# Fitting a nanobody to a charged and aromatic surface

How can one binder satisfy a surface where aromatic rings lie among positive and negative charges? Rings favor close nonpolar contact, while charged groups need water or a suitable partner. That is the problem posed by this site, built largely from strands, on a carboxypeptidase regulatory-like domain-containing protein from a Flavobacteriales bacterium.

Target sequence: MKKYVTGALVMGVLFSACEKEPGVGGKAEIRGHVYTVEYDDFTEQPTGVAYYTPEHRVYIVYGDNDHFDDDTRTGPDGEFRFSWLRKGSYRVFTYSECHPDSCDSGVKEVRFSVEIEDRKEVRELPDLVIENW

Starting nanobody: QVQLQESGGGLVQAGGSLRLSCAASGTTRIIIYGGWYRQAPGKEREFVATITIGGSTNYADSVKGRFTISRDNAKNTVYLQMNSLKPEDTAVYYCAVEDLVPGPYEYWGQGTQVTVSS

Predicted starting complex, target first:
Amino acid sequence: MKKYVTGALVMGVLFSACEKEPGVGGKAEIRGHVYTVEYDDFTEQPTGVAYYTPEHRVYIVYGDNDHFDDDTRTGPDGEFRFSWLRKGSYRVFTYSECHPDSCDSGVKEVRFSVEIEDRKEVRELPDLVIENW
Amino acid sequence: QVQLQESGGGLVQAGGSLRLSCAASGTTRIIIYGGWYRQAPGKEREFVATITIGGSTNYADSVKGRFTISRDNAKNTVYLQMNSLKPEDTAVYYCAVEDLVPGPYEYWGQGTQVTVSS
Repeated sequence: MKKYVTGALVMGVLFSACEKEPGVGGKAEIRGHVYTVEYDDFTEQPTGVAYYTPEHRVYIVYGDNDHFDDDTRTGPDGEFRFSWLRKGSYRVFTYSECHPDSCDSGVKEVRFSVEIEDRKEVRELPDLVIENW
Repeated sequence: QVQLQESGGGLVQAGGSLRLSCAASGTTRIIIYGGWYRQAPGKEREFVATITIGGSTNYADSVKGRFTISRDNAKNTVYLQMNSLKPEDTAVYYCAVEDLVPGPYEYWGQGTQVTVSS
């Protein structure tokens, strides 16, 4: 059934706008961990040392914004969370080292796109795996 | 150990502009996150603007459209261009930066005074 704005313009009834834009104002949560893998930059191989990373900054983008909207730091166990989210699309990202031979700046972005579809959803992302060179 | 040198503060008339600079020295790593915070007399320190190494920015609502944060990676310097200044912008402005290296490497400048007269 089509939603018409004709009479509703006068009445201001916008049933088709029941969902709000992504962002703070809801009850959903996105959480996850940052996990570091150490590399030997001479051999270009993992050293075998890896750990969940405290105090690492993680960013969130609401919808299709071309800037981040919020950020947080991981706790002692490497966990981060973004709480009080409305339904919608999000991108969660952080920065990782990369070997200069494989990336010019020495830094790369690690990210996940996530869709929150339920008002009270608690979404656990895969680990944001970063590299230490 | 990173040392921050802030500059560009001062006295300015309402509607005027200032450009703050924060130069980082002594760093051995890439500055991933740079930001500006401010503290007015009798108030708590508040967020103003941030910029990541990737160029992604965030601004406090009170400064959006008037302030622009930028960075020069070759100089390890973060800037805050402040336009259309208001008396309410009067505060000590602090630069903060974060190194990528694992651990809590957050560094703060000593602050620069910005005073906007009406």

Every structure and binding verdict here is computed, and none is measured. Residues are numbered sequentially along each chain, not by an antibody scheme. All mutations are in the binder, whose binding loops are CDR1, CDR2 and CDR3. Each candidate is compared with the parent sequence, the best design so far, and replaces it only by outperforming it.

## The central strands

Candidate 1. Binder Y33, in CDR1, rests against target R57 and Y59. What does Y33R do?

Result: The candidate is predicted to bind much more weakly, and no reliable binding arrangement emerges. In this parent, losing the ring and bringing a positive charge near target R57 may cost more than arginine can recover.

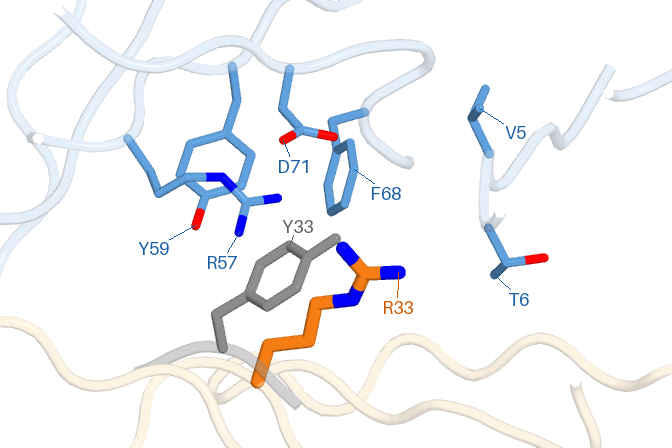
Y33R near target R57, Y59 and D71, with the old side chain gray, the new one orange and target residues blue. Here and below, any dashes link polar atoms that lie close in one sampled model; the discussion ignores those that don't recur across predictions.

Candidate 2. In CDR2, T52 contacts target Y59, F68 and Y95 and hydrogen-bonds to Y95, while T57 grazes target H67 and F68. In CDR3, P102 brushes target Y51 and N132. How does T52Y+T57H+P102Y fare?

Result: It is far inferior by the score, and its placement is uncertain. Tyrosine may be too large for threonine's spot among the rings, but no mutation can be blamed individually.

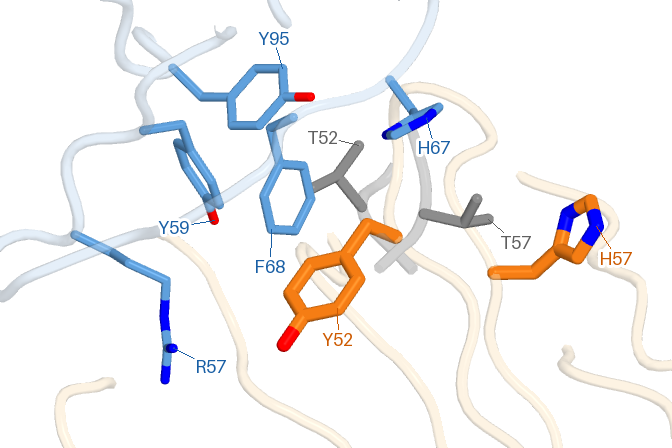
T52Y and T57H with target Y59, H67, F68 and Y95.

Candidate 3. E98, in CDR3, lies against target R57 and forms salt bridges with it and R73. What follows from E98D?

Result: The modelled interface deteriorates, leaving no dependable pose. Aspartate keeps the charge but is one methylene shorter, so reach probably matters here.

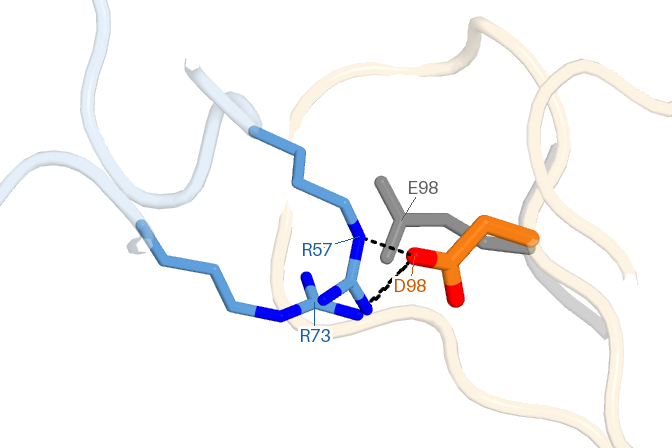
E98D with target R57 and R73.

Candidate 4. G54, in CDR2, makes only slight contact with target Y95. What is the effect of G54E?

Result: Predicted binding is weaker, and the docking is unsettled. The position may lack room for a side chain, or need a backbone shape that glycine adopts easily.

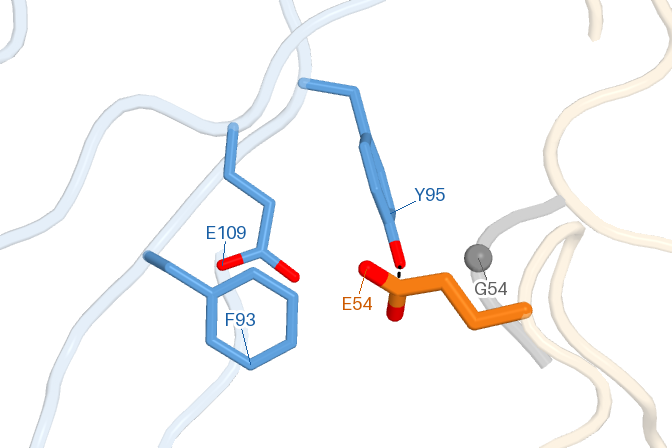
G54E with target F93, Y95 and E109.

## CDR2 and the target's F68 loop

Candidate 5. Binder S56 touches target F68 and hydrogen-bonds to its backbone. How does S56P compare?

Result: The score is essentially unchanged, so the parent stays. Proline still touches F68, but the serine's hydrogen bond disappears, as does the one from binder N58 to the backbone of target D69. Nonpolar contact may offset those losses.

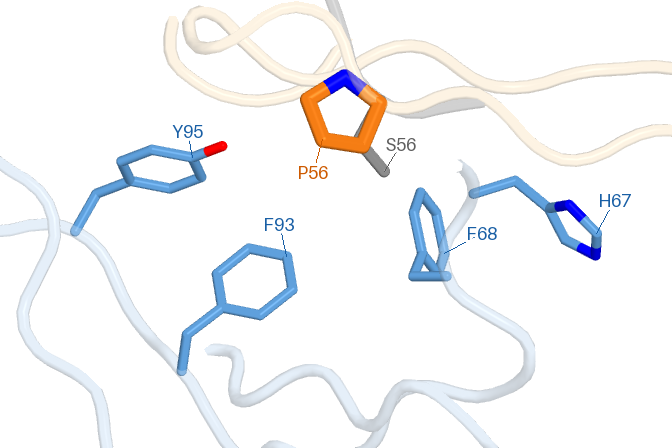
S56P with target H67, F68, F93 and Y95.

Candidate 6. Binder Y33 meets target R57 and Y59, T52 sits among target Y59, F68 and Y95, and G103 in CDR3 skims target E55. What happens with Y33I+T52N+G103A?

Result: The candidate is inferior by the score and cannot be placed reliably. Removing a ring and threonine's methyl group could loosen the central packing, though the alanine might also contribute.

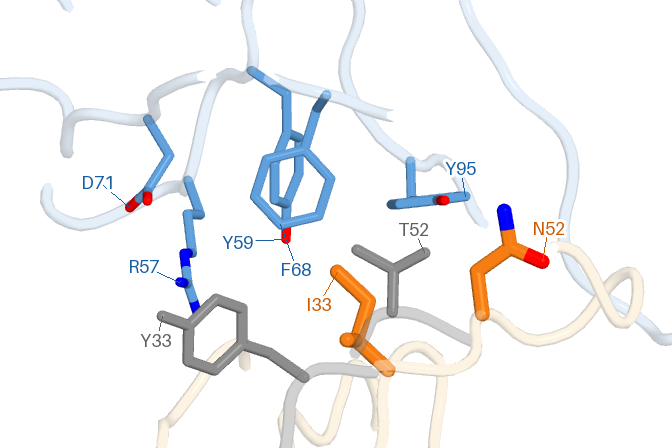
Y33I and T52N with target R57, Y59, F68 and Y95.

Candidate 7. Binder T52 hydrogen-bonds to target Y95, S56 to the backbone of target F68, and E98 pairs with target R57 and R73. Where does T52E+S56W+E98K lead?

Result: The modelled interface deteriorates sharply, with no trustworthy arrangement. Lysine facing arginines, a carboxylate among rings and a bulky tryptophan are all plausible, untested causes.

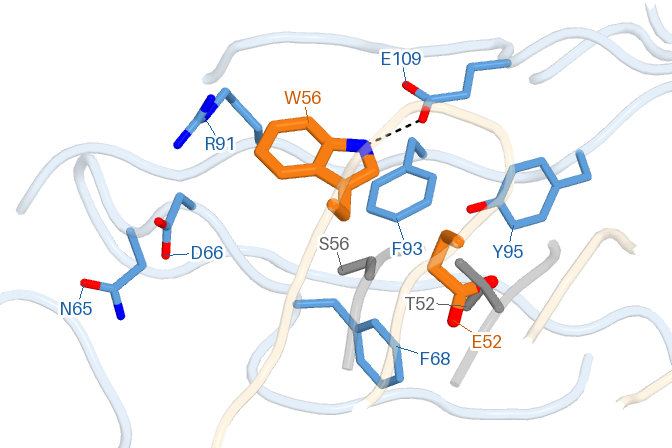
S56W and T52E with target F68, F93, Y95 and E109.

Candidate 8. Binder G54 lies at the edge of target Y95. What does the uncharged substitution G54V bring?

Result: Much weaker binding is predicted, and the pose is unresolved. Since valine and glutamate both lose ground, bulk or backbone strain is a likelier explanation than charge.

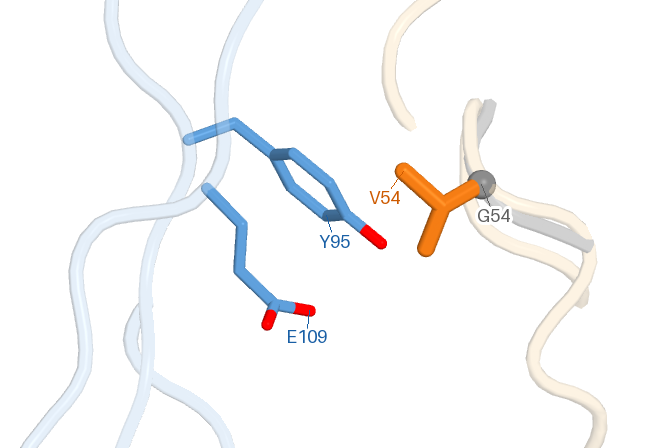
G54V with target Y95 and E109.

Candidate 9. N58, in CDR2, rests on target F68 and hydrogen-bonds to the backbones of F68 and D69. How does N58G perform?

Result: It is far inferior by the score, with no convincing complex. Glycine removes both the amide and its packing surface, suggesting that asparagine anchors CDR2 to this target loop.

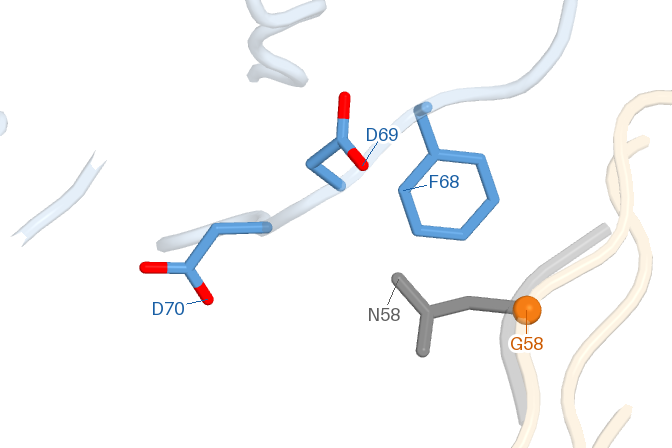
N58G with target F68, D69 and D70.

## CDR3 and the neighboring loops

Candidate 10. P104, in CDR3, only brushes target E55. What comes of P104G?

Result: The candidate is predicted to bind much more tightly and becomes the parent sequence. Glycine itself merely grazes target H56, but new contacts appear elsewhere: binder I30 with target G106, binder L100 with target V107, and binder P102 with target T36. Removing proline's constraint probably lets the loop settle more closely.

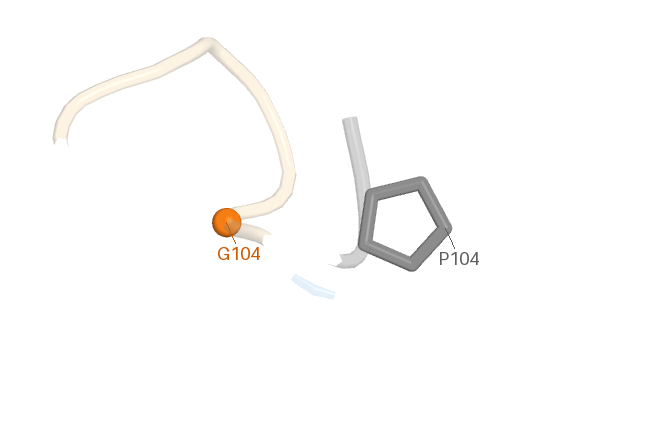
Close-up of P104G, with no target residue near enough to be drawn.

Candidate 11. Binder S56 offers its hydroxyl to the backbone of target F68. What changes with S56T?

Result: The two are about level by the score, and serine stays. Threonine touches F68 without the hydrogen bond. Binder Y33 and T52 lose contact with target Y59, and T52 loses its bond to target Y95. These losses do not explain the even outcome.

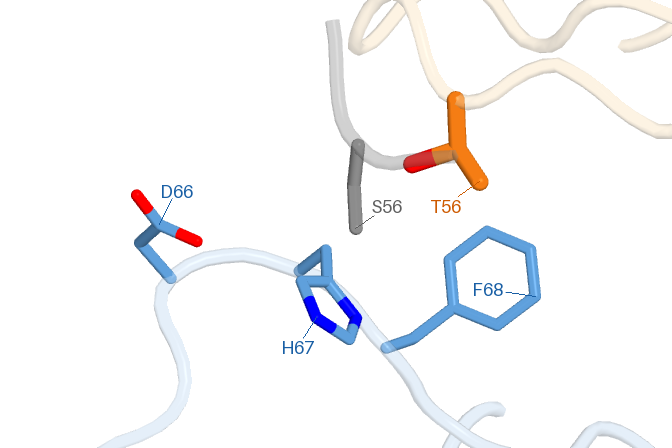
S56T with target D66, H67 and F68.

Candidate 12. Within CDR3, E98 pairs with target R57 and R73, L100 lies across target Y95, S96, E97 and V107, and G104 skims target H56. How does E98D+L100S+G104I fare?

Result: The modelled interface deteriorates greatly, and no pose can be trusted. E98D was unfavorable alone in the earlier parent. Serine's smaller, polar surface and isoleucine's restriction of the loop could add to the cost.

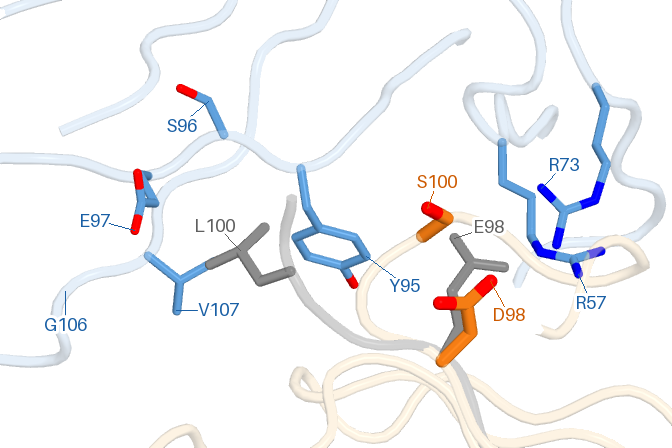
L100S and E98D with target R57, R73, Y95, E97 and V107.

Candidate 13. In CDR1, I30 contacts target G106, and Y33 contacts target R57 and Y59. T50, in CDR2, just reaches target F68. What does I30Q+Y33R+T50V do?

Result: The modelled interface improves, and all three mutations carry forward. Q30 hydrogen-bonds to the backbone of target S105, and V50 settles against target F68. R33 lies against the like-charged target R57, but it also hydrogen-bonds to target Y59 and forms a salt bridge with target D71, which may offset the repulsion.

Y33R alone was strongly unfavorable in the starting design, so its effect seems to depend on context, whether the companion mutations or G104. No single mutation can take the credit.

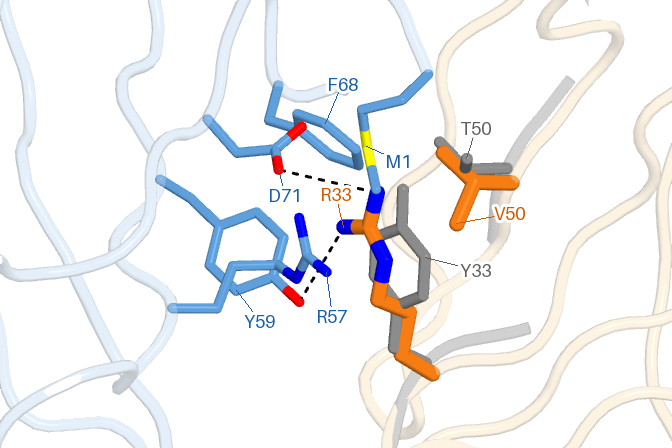
Y33R and T50V with target R57, Y59, F68 and D71.

## The rim of the interface

Candidate 14. In this parent, binder S56 hydrogen-bonds to the backbone of target F68. What is the effect of S56A?

Result: Predicted binding hardly changes, and the parent is retained. Alanine contacts F68, while binder T52 loses its contact with that ring. Together with proline and threonine, this suggests that the serine's hydrogen bond is dispensable.

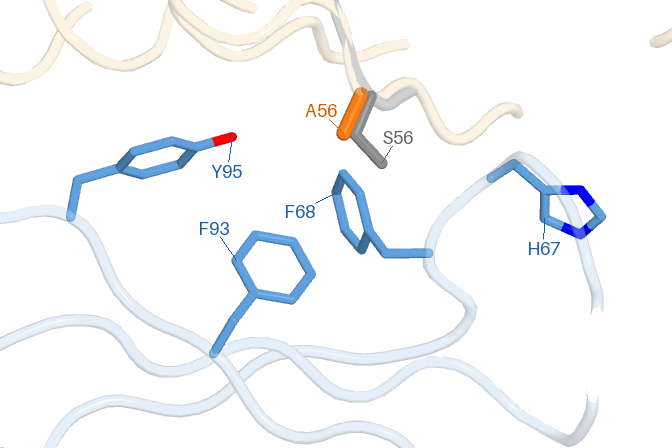
S56A with target H67, F68, F93 and Y95.

Candidate 15. The binder's own Y59, in CDR2, has no persistent contact with the target. What follows from Y59V?

Result: The candidate is superior by the score and becomes the parent sequence. Valine makes no lasting contact either, but neighboring N58 regains a hydrogen bond to the backbone of target F68. The benefit is probably indirect, through the positioning of CDR2.

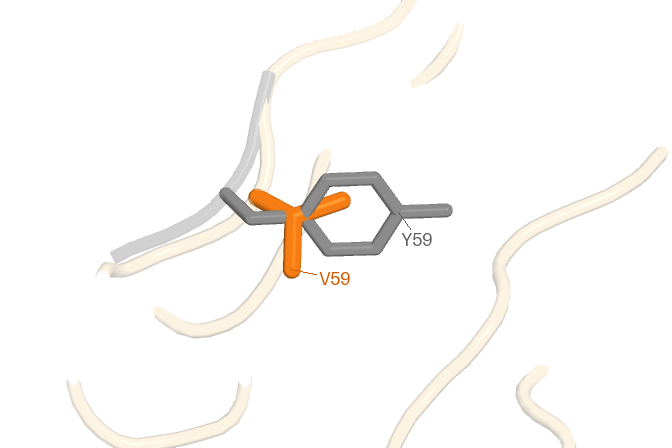
Close-up of binder Y59V, with no target residue near enough to be drawn.

Candidate 16. R29, in CDR1, lightly touches target E97 and N132. How does R29N compare?

Result: It is predicted to bind far more weakly, with its position in doubt. Such slight contacts do not explain so large a drop. Longer-range attraction to target E97, or an effect on CDR1's shape, may be involved.

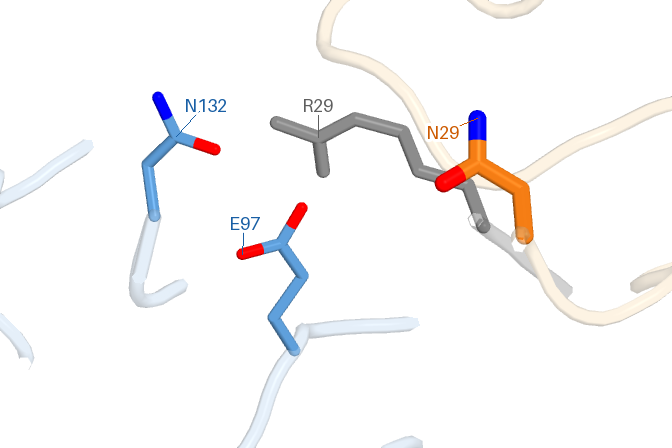
R29N with target E97 and N132.

Candidate 17. Binder G54 sits at the fringe of target Y95. What happens with the positively charged G54R?

Result: The modelled interface deteriorates markedly, and the docking is again unreliable. Acidic, nonpolar and basic replacements have all fared worse, which points to a need for glycine's small size or backbone freedom.

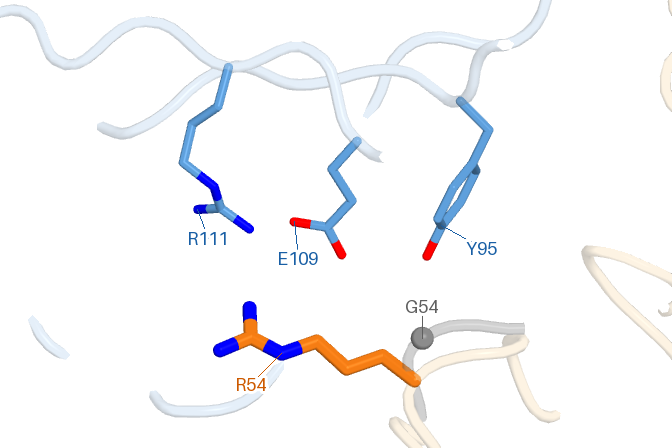
G54R with target Y95, E109 and R111.

Candidate 18. L100, in CDR3, rests against target E97 and V107. What does L100V bring?

Result: The score shows no real difference, so leucine stays. Valine keeps those contacts and adds target S96, while binder Q30 and I32 gain contact with target V107. Either nonpolar side chain seems adequate, and the extra contacts bring no clear predicted gain.

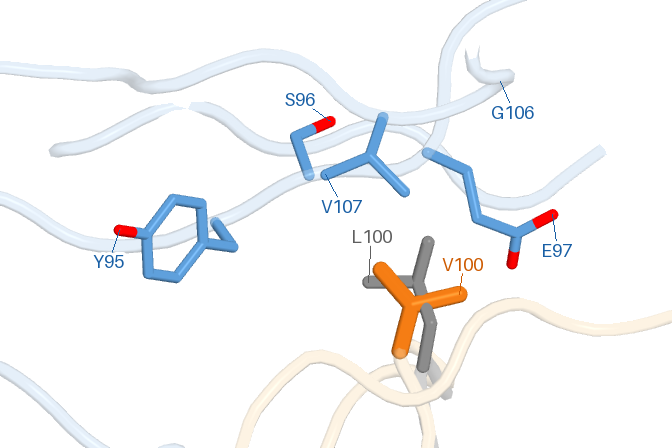
L100V with target Y95, S96, E97 and V107.

## The whole interface

The best design is candidate 15, carrying I30Q+Y33R+T50V+Y59V+P104G. It is far superior to the start by the score, and its interface is predicted with confidence.

Final nanobody: QVQLQESGGGLVQAGGSLRLSCAASGTTRQIIRGGWYRQAPGKEREFVAVITIGGSTNVADSVKGRFTISRDNAKNTVYLQMNSLKPEDTAVYYCAVEDLVPGGYEYWGQGTQVTVSS

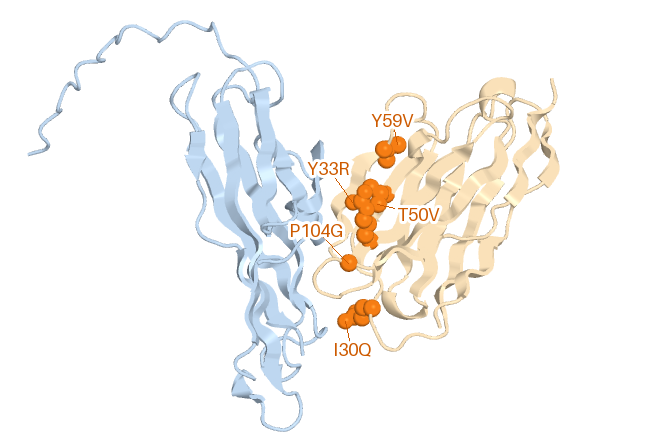
The final complex, with the target pale blue, the binder pale orange and side chains that differ from the start as orange spheres.

## What this target wants from a binder

The predictions favor compact side chains against the target's aromatic patch. Binder V50 meets target F68, T52 fits among target Y59, F68 and Y95 while hydrogen-bonding to Y95, and I32 and I53 cover Y95. Binder N58 supplies an amide for the backbone of target F68 and D69. Position 56 accepts serine, alanine, threonine or proline, and valine is favored over tyrosine at binder position 59.

Around that patch, they favor well-placed charges. Binder E98 and E106 pair with target R57, and position 98 appears to need glutamate's length. Binder R33 reaches target D71 but is favored only in the later setting, alongside V50, G104 and Q30, which bonds to the backbone of target S105.

In CDR3, the models favor glycine at 104, with leucine or valine at 100 against target E97 and V107. Binder P102 contacts target T36, I130 and N132, and the backbone of G103 bonds to target H56.

The predictions argue against adding a side chain at binder G54, stripping N58, shortening E98 or exchanging R29 for asparagine. Replacing T52 also looks risky, although it was tried only in combinations.